The target was a protein annotated as Recombination, from unclassified Caudoviricetes, possibly a single domain of it.

Target sequence: MKADDPRRYPTYDDATLKRVIDELNGRIVQLQKAKQRAKLPQMQSELHAMRMEYKRREGAAKRAKYNGQHTTNPNEAG

Starting antibody Fv, with each chain numbered sequentially: VH: DVQLQESGPSLVKPSQTLSLTCSVTGDSITSGQWSWIRKFPGNRLEYMGFVSSSGKTYYNPSLKSRISITRDTSKNQYYLDLNSVTTEDTATYYCANLNLGYWGQGTLVTVSA VL: DIVLTQSPATLSVTPGNSVSLSCRASQSVSFFLHWYQQKSHESPRLLIKYDSTRESGIPSRFSGSGSGTDFTLSINSVETEDFGMYFCQQLYSAPYTFGGGTKLEIK

Backbone model:
């Protein structure tokens, strides 16, 4: 499976994705403190991909909320 | 804290639909992903699928057209329906939240004429 | 599907000794590998998540290591309550498959 396979990230809901991101970040900090660098490049790459996916979801949610707030045009109702 | 409890019939006849309920207490089923897993005789575990916090579903392709996972957020329950069962579907069925590490106690469902 | 192969199938140990349980994946699962303990007539108990992160309340004698395709659960100074089945599970790509298990039993 490639790192950007959509089945990996779309099957995590928003809450799960956020939690996994937070846990991976904490794990990376632990590895850095322990100077265990062999795993870091792969973990940092995965974390980056997950953060980008989470940002895409946040952007979509903001656009949906904005569109819902503007579904009624006062000028058209007049 | 979080508890999951499976319920449903322990005996189902071949060709019928196996229907199970997972009752969740201590957390809302809209706050995460909620899975069904089964364990066959001989200790083989099979991941069946989930319902997400938004109500979207994933089904293992091995169960494809036979499986349905639904939920009722007002009862804080989610459900498994497995259609057209055979004796090979005899297993202990678990509901679980994998990220929280919580599993129900499991319910043995026997498929027998 | 990603196949997880656990070995050995059965591991006999005298309490106080240390053991290692193997889980090998048919393709890379990165670090998305969990370990569970399951005793007779109980549900699985999550021990280790994401390769090496010990779940809250799990004794420090349990540790996980590995990456990619080759993973190890280590138990230092096995205690009598540790006997039972151990499963690995990958959460890299759905379906989130399990290994066949290792039975840890008293020697």
């Amino acid at each position: 499976m490639k790192a950007d396979d959509p089945r990996r990230y779309p099957t995590y809901d928003d809450a799960t994705l956020k939690r996994v991101i937070d846990e991976l970040n904490g794990r990376i900090v632990q590895l850095q403190k322990a100077k265990q660098r062999a795993k870091l490049p792969q973990m940092q790459s995965e974390l980056h991909a997950m953060r980008m996916e989470y940002k895409r979801r946040e952007g979509a949610a903001k656009r949906a909320k904005y569109n819902g707030q503007h579904t009624t045009n006062p000028n058209e109702a007049g | 804290d979080v508890q999951l409890q499976e319920s449903g019939p322990s005996l189902v006849k071949p060709s019928q639909t196996l229907s199970l309920t997972c009752s969740v207490t201590g957390d809302s089923i809209t706050s995460g992903q909620w899975s069904w897993i089964r364990k066959f005789p001989g200790n083989r575990l099979e991941y069946m699928g989930f319902v997400s916090s938004s109500g979207k579903t994933y089904y293992n392709p091995s169960l494809k057209s036979r499986i349905s996972i639904t939920r009722d957020t007002s009862k804080n329950q989610y459900y498994l329906d497995l259609n057209s069962v055979t004796t090979e579907d005899t297993a202990t069925y678990y509901c679980a939240n994998l990220n929280l590490g919580y599993w129900g106690q499991g319910t043995l469902v026997t498929v027998s004429a | 599907d990603i196949v997880l192969t656990q070995s050995p199938a059965t591991l006999s140990v005298t309490p106080g000794n240390s053991v290692s349980l193997s889980c090998r994946a048919s393709q890379s699962v990165s670090f998305f590998l969990h370990w569970y303990q399951q005793k007779s007539h109980e549900s699985p108990r999550l021990l280790i998540k994401y390769d090496s992160t010990r779940e809250s309340g799990i004794p420090s004698r349990f540790s996980g290591s590995g990456s990619g395709t080759d993973f190890t659960l280590s138990i230092n100074s096995v205690e009598t309550e540790d006997f039972g089945m151990y499963f690995c599970q990958q959460l890299y790509s759905a379906p989130y498959t399990f290994g066949g298990g290792t039975k840890l039993e008293i020697k």

All structures and outcomes here were computed by structure prediction, and none was measured in an assay.

## Trial 1: heavy L98F

Heavy Leu98, in CDR-H3, had no steady contact with the target. With L98F, predicted binding moved neither up nor down, and the starting design stayed in place. The new ring packed against target Tyr12, Thr16 and Val20, but heavy Gln33 stopped packing on Tyr12, so one contact may simply have replaced another.

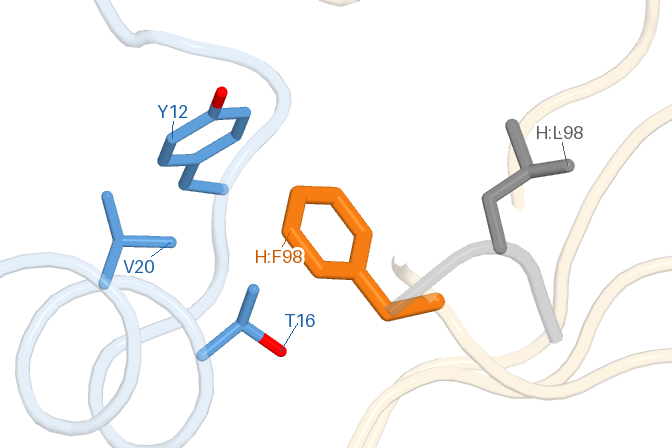
Heavy L98F beside target Tyr12, Thr16 and Val20, with the old side chain in gray, the new one in orange and target residues in blue. Each close-up shows one of several predicted models, with close polar atoms joined by dashes; the text counts only contacts that most of the models share.

## Trial 2: heavy F50I and light Y92E

Heavy Phe50, in CDR-H2, rested on target Thr11, while light Tyr92, in CDR-L3, packed against and hydrogen-bonded to target Arg8. The predicted consequence of F50I with Y92E was a loss in complex formation, and both were dropped. The model could not place the binder reliably, so no contacts explained the loss. Both mutations removed an aromatic ring from beside the target's N-terminal loop, but their effects could not be separated.

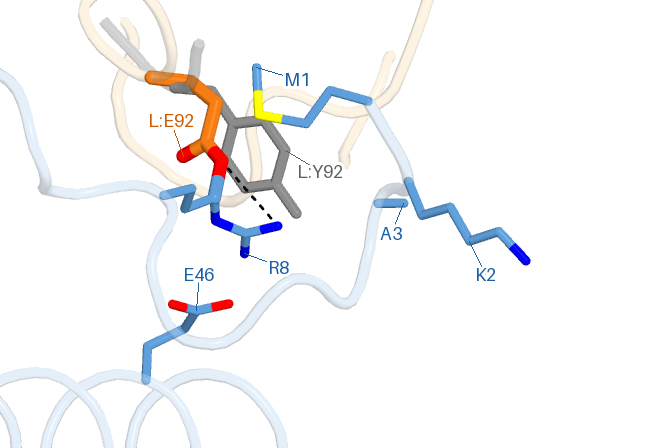
Light Y92E, shown with target Met1, Lys2, Ala3, Arg8 and Glu46.

## Trial 3: heavy G32E and light S93E

Heavy Gly32, in CDR-H1, only grazed target Asp13 and Thr16, and light Ser93, in CDR-L3, grazed target Arg8. With G32E and S93E, the binder was predicted to be about as tight as the best design so far, and neither was kept. Heavy Glu32 formed a salt bridge with target Arg19, while light Glu93 just brushed target Thr11. Heavy Gln33 lost its backbone contact at Thr11 and its packing on target Tyr12, which may have offset the new charge pair.

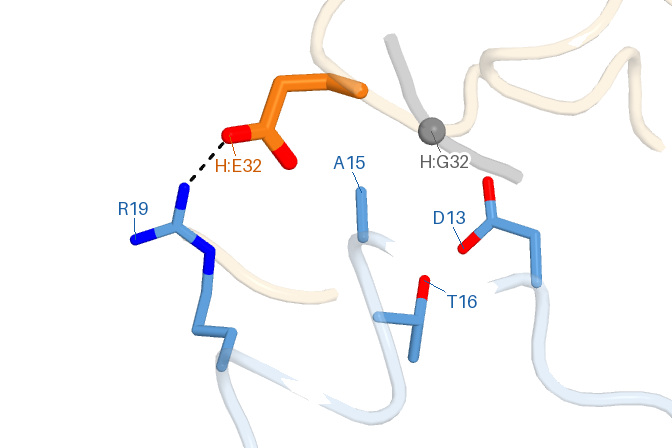
Heavy G32E, shown with target Asp13, Ala15, Thr16 and Arg19.

## Trial 4: light Y92F and Y96S

Light Tyr92 hydrogen-bonded to and packed on target Arg8, and light Tyr96, also in CDR-L3, hydrogen-bonded to target Thr11. Together, Y92F and Y96S were predicted to hurt binding and were discarded. No dependable pose emerged. Phenylalanine lacks tyrosine's hydroxyl, and serine is probably too short to reach as tyrosine did, so either could have loosened the hold on the loop.

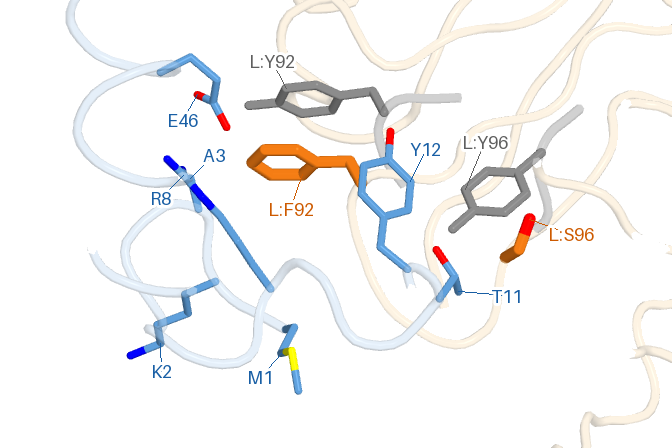
Light Y92F and Y96S, shown with target residues including Arg8, Thr11 and Tyr12.

## Trial 5: light S93T

Light Ser93 lay at the edge of the interface, in faint contact with target Arg8. Predicted binding showed no clear movement with S93T, which was not retained. The threonine found no lasting partner, suggesting that its extra methyl group had little to pack against.

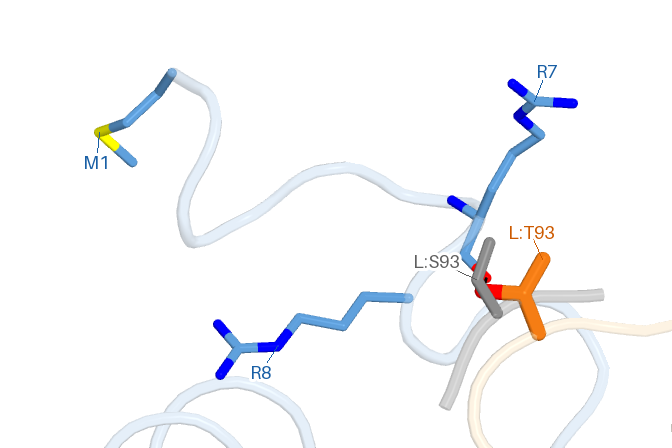
Light S93T, shown with target Met1, Arg7 and Arg8.

## Trial 6: light S93I

S93I put a larger, hydrophobic side chain in place of the same light serine near target Arg8. It made no difference to predicted complex formation and was left behind. The isoleucine did pack on Arg8, but light Tyr92 lost its hydrogen bond to that arginine, perhaps an even exchange.

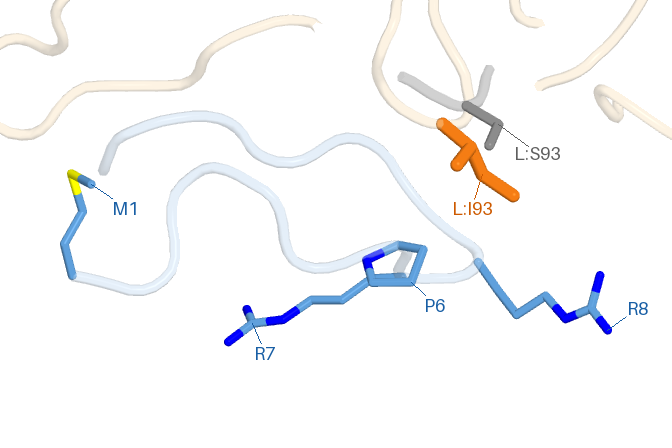
Light S93I, shown with target Met1, Pro6, Arg7 and Arg8.

## Trial 7: light Y92L

Y92L, alone, replaced the light tyrosine that packed on and hydrogen-bonded to target Arg8. The resulting binder was predicted to be tighter, and it became the best design so far. Leu92 packed on target Tyr9 instead. Elsewhere, heavy Gln33 gained packing on target Thr16, light Ser30 a hydrogen bond to target Glu46, and light Phe31 packing on target Gln42. The smaller side chain may have let both chains settle more closely, and the bond to Arg8 appeared dispensable.

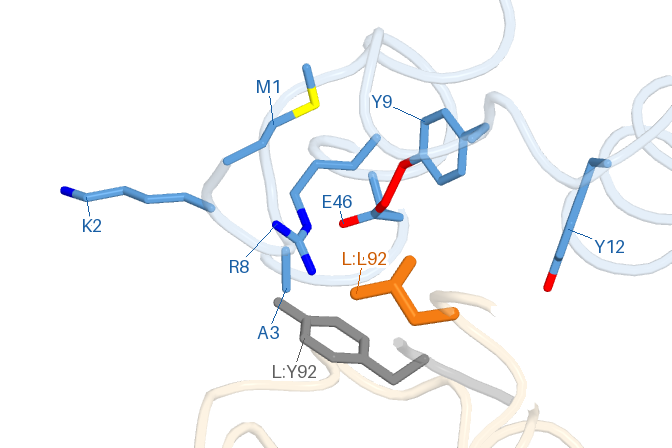
Light Y92L, shown with target residues including Arg8, Tyr9, Tyr12 and Glu46.

## Trial 8: light S52W and L92D

Light Ser52, in CDR-L2, made a backbone hydrogen bond with target Arg27, and the new light Leu92 lay against target Tyr9. S52W with L92D was predicted to weaken binding, so Ser52 and Leu92 stayed. The binder's position became uncertain. Tryptophan may have been too bulky, or aspartate a poor partner for an aromatic ring, but the trial could not tell which.

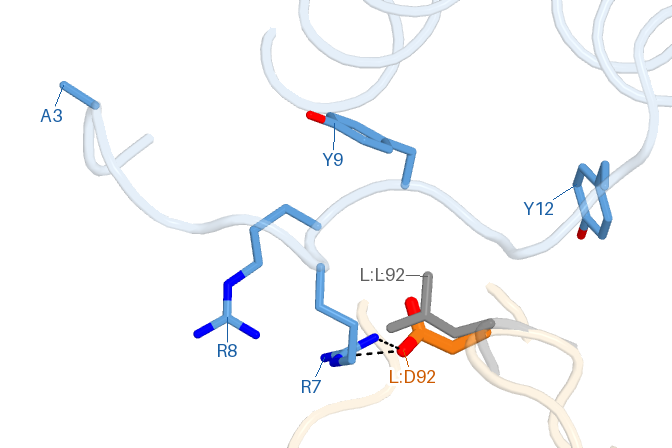
Light L92D, shown with target Ala3, Arg7, Arg8, Tyr9 and Tyr12.

## Trial 9: heavy N99L

Heavy Asn99, in CDR-H3, made only glancing contact with target Thr16, Arg19, Val20 and Glu23, along a helix. Predicted binding held level with N99L, and the mutation was not adopted. Leucine packed on Thr16 and Val20. This surface mixed nonpolar and charged groups, which may be why neither side chain had a clear advantage.

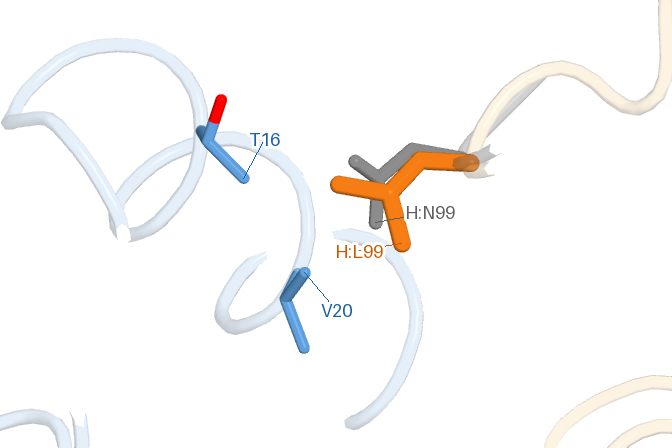
Heavy N99L, shown with target Thr16 and Val20.

## Trial 10: light S30L and L92Y

Light Ser30, in CDR-L1, hydrogen-bonded to target Glu46, and light Leu92 packed on target Tyr9. S30L with L92Y brought a predicted loss in complex formation and was rejected. The model gave no trustworthy arrangement to inspect. Restoring Tyr92 undid the mutation from trial 7, and leucine at position 30 could not donate a side-chain hydrogen bond to glutamate, so both may have contributed.

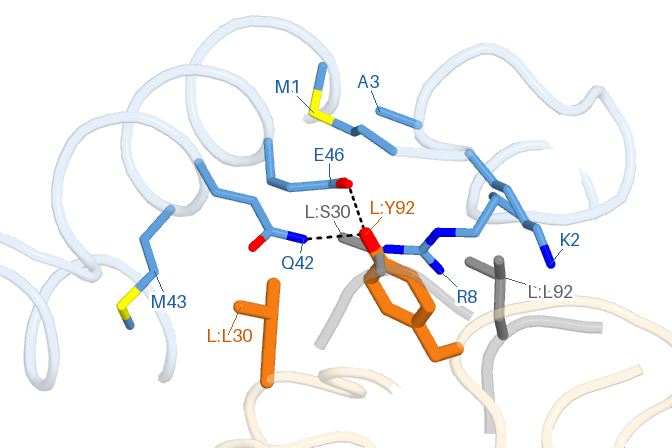
Light L92Y and S30L, shown with target residues including Arg8, Gln42, Met43 and Glu46.

## Trial 11: light L91Y

Light Leu91, in CDR-L3, held target Tyr12 through a backbone hydrogen bond. With L91Y, the binder was predicted to be far tighter, and it took over as the best design so far, carrying Y92L too. Tyr91 kept the backbone bond and added packing against Tyr12. Heavy Asn99 also gained a hydrogen bond to target Arg19, though heavy Gln33 let go of target Thr16. The likely benefit was a broad aromatic surface against a tyrosine that the backbone already held in position.

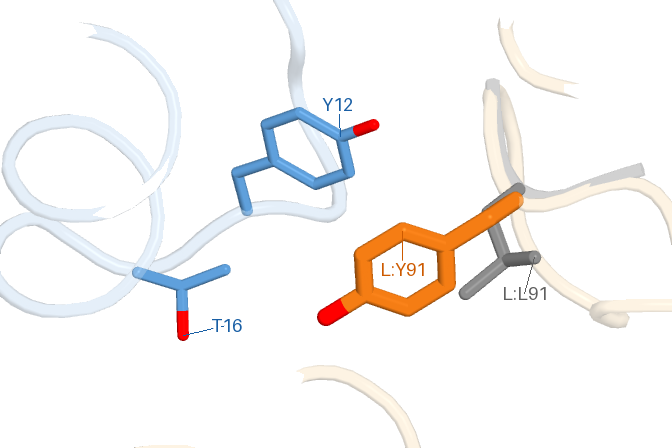
Light L91Y, shown with target Tyr12 and Thr16.

## Trial 12: light T53F and S93D

Light Thr53, in CDR-L2, hydrogen-bonded to target Arg27, while light Ser93 now skimmed target Thr11. T53F and S93D together were predicted to help binding, and both joined the best design so far. Phe53 packed on target Arg27, Leu31 and Met43, whereas Asp93 only brushed target Pro10 and Thr11.

Light Glu55 gained a salt bridge with Arg27, light Leu92 reached target Arg7, and heavy Gln33 regained target Thr16, though heavy Asn99 lost its bond to target Arg19. A ring covering nonpolar helical surface was a plausible source of the gain, but neither mutation was tried alone.

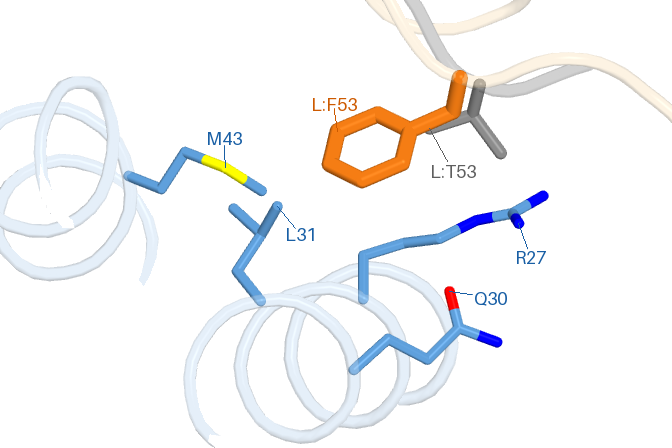
Light T53F, shown with target Arg27, Gln30, Leu31 and Met43.

## Trial 13: heavy S53G and light F31W

Heavy Ser53, in CDR-H2, hydrogen-bonded to target Asp13 through both side chain and backbone. Light Phe31, in CDR-L1, packed on target Leu24, Gln42, Met43 and Glu46. With S53G and F31W, predicted binding went down, and neither was carried forward.

Gly53 hardly reached Asp13, and heavy Gln33 also lost its hold on Asp13 and target Tyr12. Trp31, despite its size, kept only Met43 and Glu46. Contacts thinned at both sites, so either mutation could have been costly.

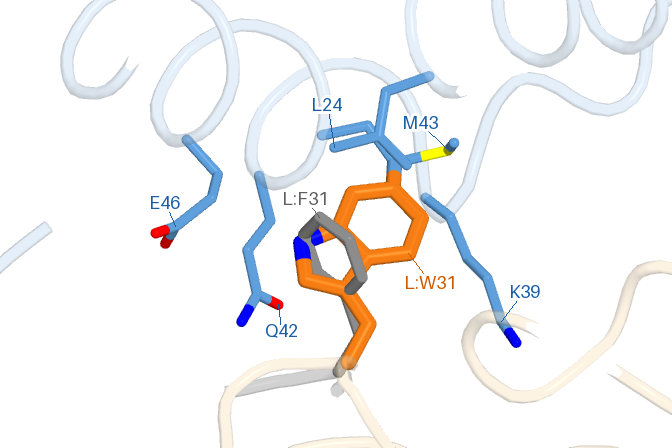
Light F31W, shown with target Leu24, Lys39, Gln42, Met43 and Glu46.

## Trial 14: heavy Q33H and light Y96L

Heavy Gln33, in CDR-H1, hydrogen-bonded to the backbone of target Thr11 and Asp13 and packed on Tyr12, Asp13 and Thr16. Light Tyr96 bonded to the backbone and side chain of Thr11 and packed on Tyr12. The predicted consequence of Q33H with Y96L was a large loss in complex formation, and both were discarded.

The binder shifted on the target. Both new residues packed on target Tyr9, and His33 also packed on and bonded to Thr16. Light Tyr91 lost its backbone bond to Tyr12, and light Ser30 its bond to target Glu46. The original pair probably kept the loop aligned, although their separate contributions remained unknown.

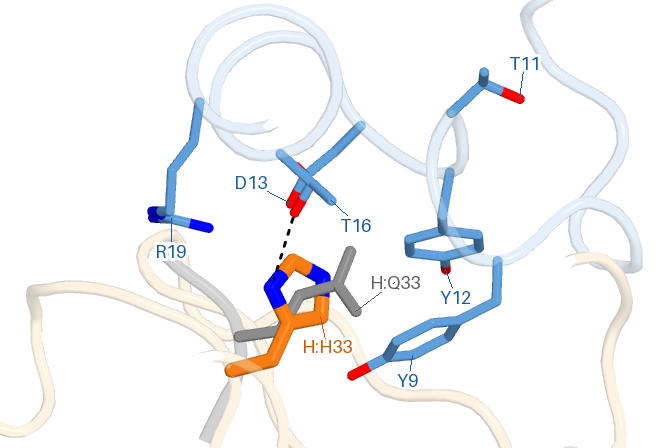
Heavy Q33H, shown with target Tyr9, Thr11, Tyr12, Asp13, Thr16 and Arg19.

## Trial 15: light F31L

F31L shrank the light side chain lying against target Leu24, Gln42, Met43 and Glu46. The binder was predicted to be about as tight as the best design so far, which kept Phe31. Leucine retained Leu24 and Met43 and gave up the polar neighbors, suggesting that the hydrophobic contacts were the useful ones.

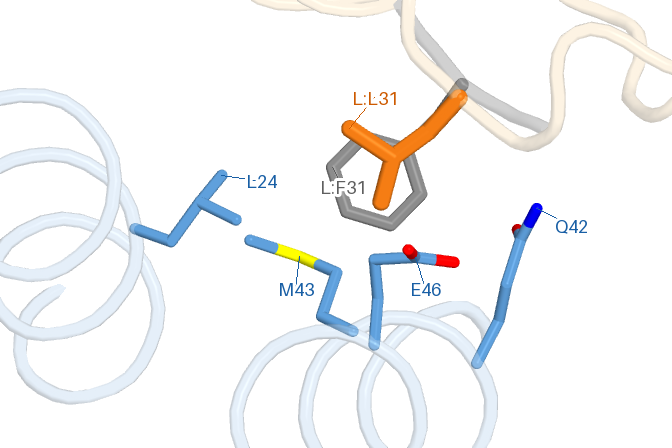
Light F31L, shown with target Leu24, Gln42, Met43 and Glu46.

## Trial 16: heavy G32L

Heavy Gly32 lightly touched target Asp13, Ala15 and Thr16. G32L was predicted to be neutral for binding and was not kept. Leucine packed on target Arg19, while heavy Gln33 lost its packing on target Tyr12. As in trial 3, reaching Arg19 from here seemed to come at the neighboring glutamine's expense.

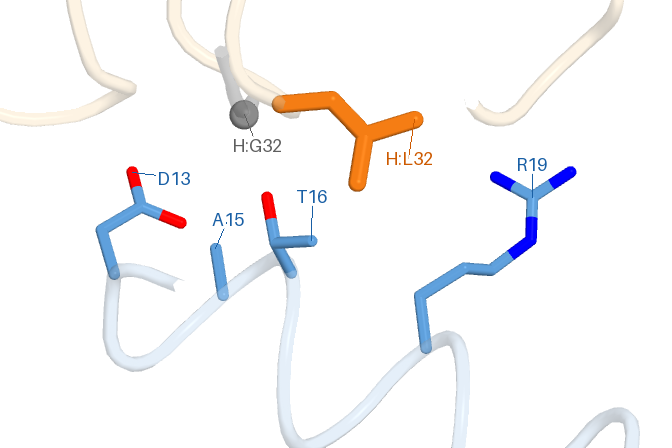
Heavy G32L, shown with target Asp13, Ala15, Thr16 and Arg19.

## Trial 17: light Y50F

Light Tyr50, in CDR-L2, packed on target Val20, Glu23 and Leu24 and hydrogen-bonded to Glu23. With Y50F, predicted binding stayed about where it was, and the tyrosine remained. Phenylalanine preserved the packing without the hydrogen bond, and light Phe32 gained contact with target Tyr12. The hydroxyl apparently added little beyond what the ring supplied.

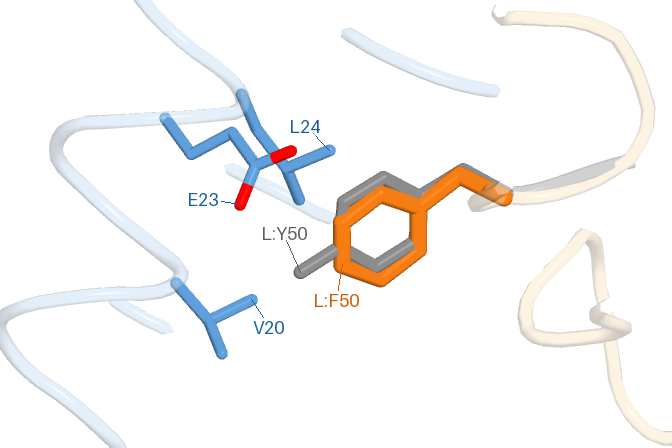
Light Y50F, shown with target Val20, Glu23 and Leu24.

## Trial 18: light S52D

Light Ser52 now had only a faint contact with target Lys39. S52D made no clear difference to predicted complex formation and was not adopted. Aspartate packed on Lys39 and formed a salt bridge with it, but light Gly66, in the framework, lost its backbone bond to that lysine. Since light Asp51 already paired with Lys39, another acid may have had little to add.

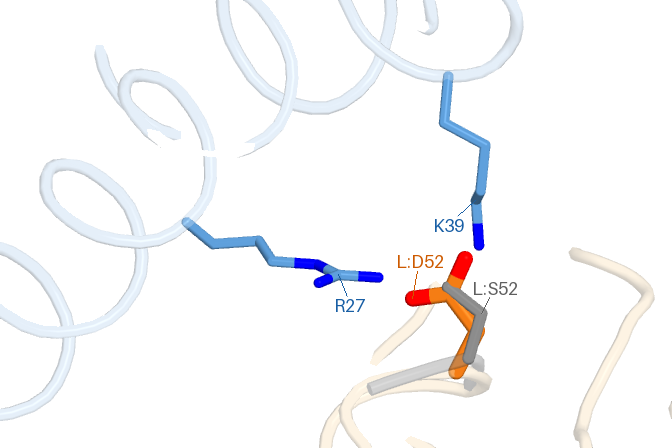
Light S52D, shown with target Arg27 and Lys39.

## The resulting design

The best design overall came from trial 12 and carried light T53F, L91Y, Y92L and S93D, with the heavy chain unchanged. It was predicted to bind far better than the start, with a confidently modelled interface.

Final sequence: VH: DVQLQESGPSLVKPSQTLSLTCSVTGDSITSGQWSWIRKFPGNRLEYMGFVSSSGKTYYNPSLKSRISITRDTSKNQYYLDLNSVTTEDTATYYCANLNLGYWGQGTLVTVSA VL: DIVLTQSPATLSVTPGNSVSLSCRASQSVSFFLHWYQQKSHESPRLLIKYDSFRESGIPSRFSGSGSGTDFTLSINSVETEDFGMYFCQQYLDAPYTFGGGTKLEIK

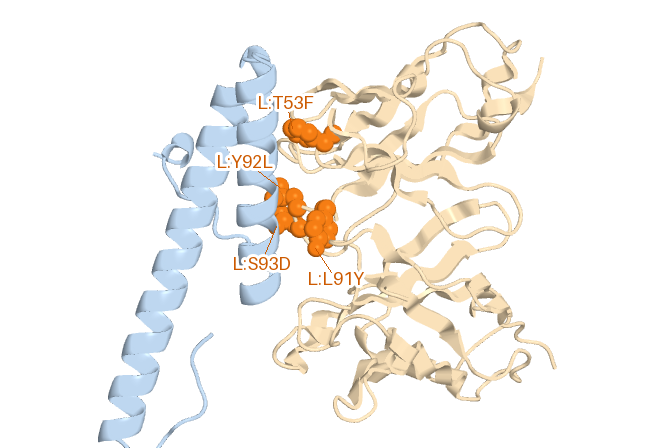
The whole final complex, with the target in pale blue, the binder in pale orange and the side chains that differ from the start as orange spheres.

## What the target wanted

The predictions favored a close hold on the target's loop from Thr11 to Asp13. Heavy Gln33, heavy Ser53 and light Tyr96 supplied hydrogen bonds there, and heavy Phe50 covered Thr11. The clearest gains came from an aromatic side chain at light 91, against target Tyr12, and from leucine at light 92, against target Tyr9.

On the target's helices, the predictions favored nonpolar packing on Val20, Leu24, Leu31 and Met43. Light 50 accepted tyrosine or phenylalanine, light 31 accepted phenylalanine or leucine, and light Phe53 arrived in a favorable pair with Asp93. Light Lys49, Asp51 and Glu55 met the opposite charges of target Glu23, Lys39 and Arg27, and light Ser30 bonded to target Glu46.

The predictions argued most strongly against replacing heavy Gln33 and light Tyr96 together. They also disfavored pairs that put an acid at light 92, put tryptophan at light 31 or 52, or removed heavy Ser53 or light Ser30, although none of these was isolated. Extra contacts from heavy 32, 98 and 99 or from light Asp52 and Ile93 brought no predicted gain, often because an existing contact was lost in exchange.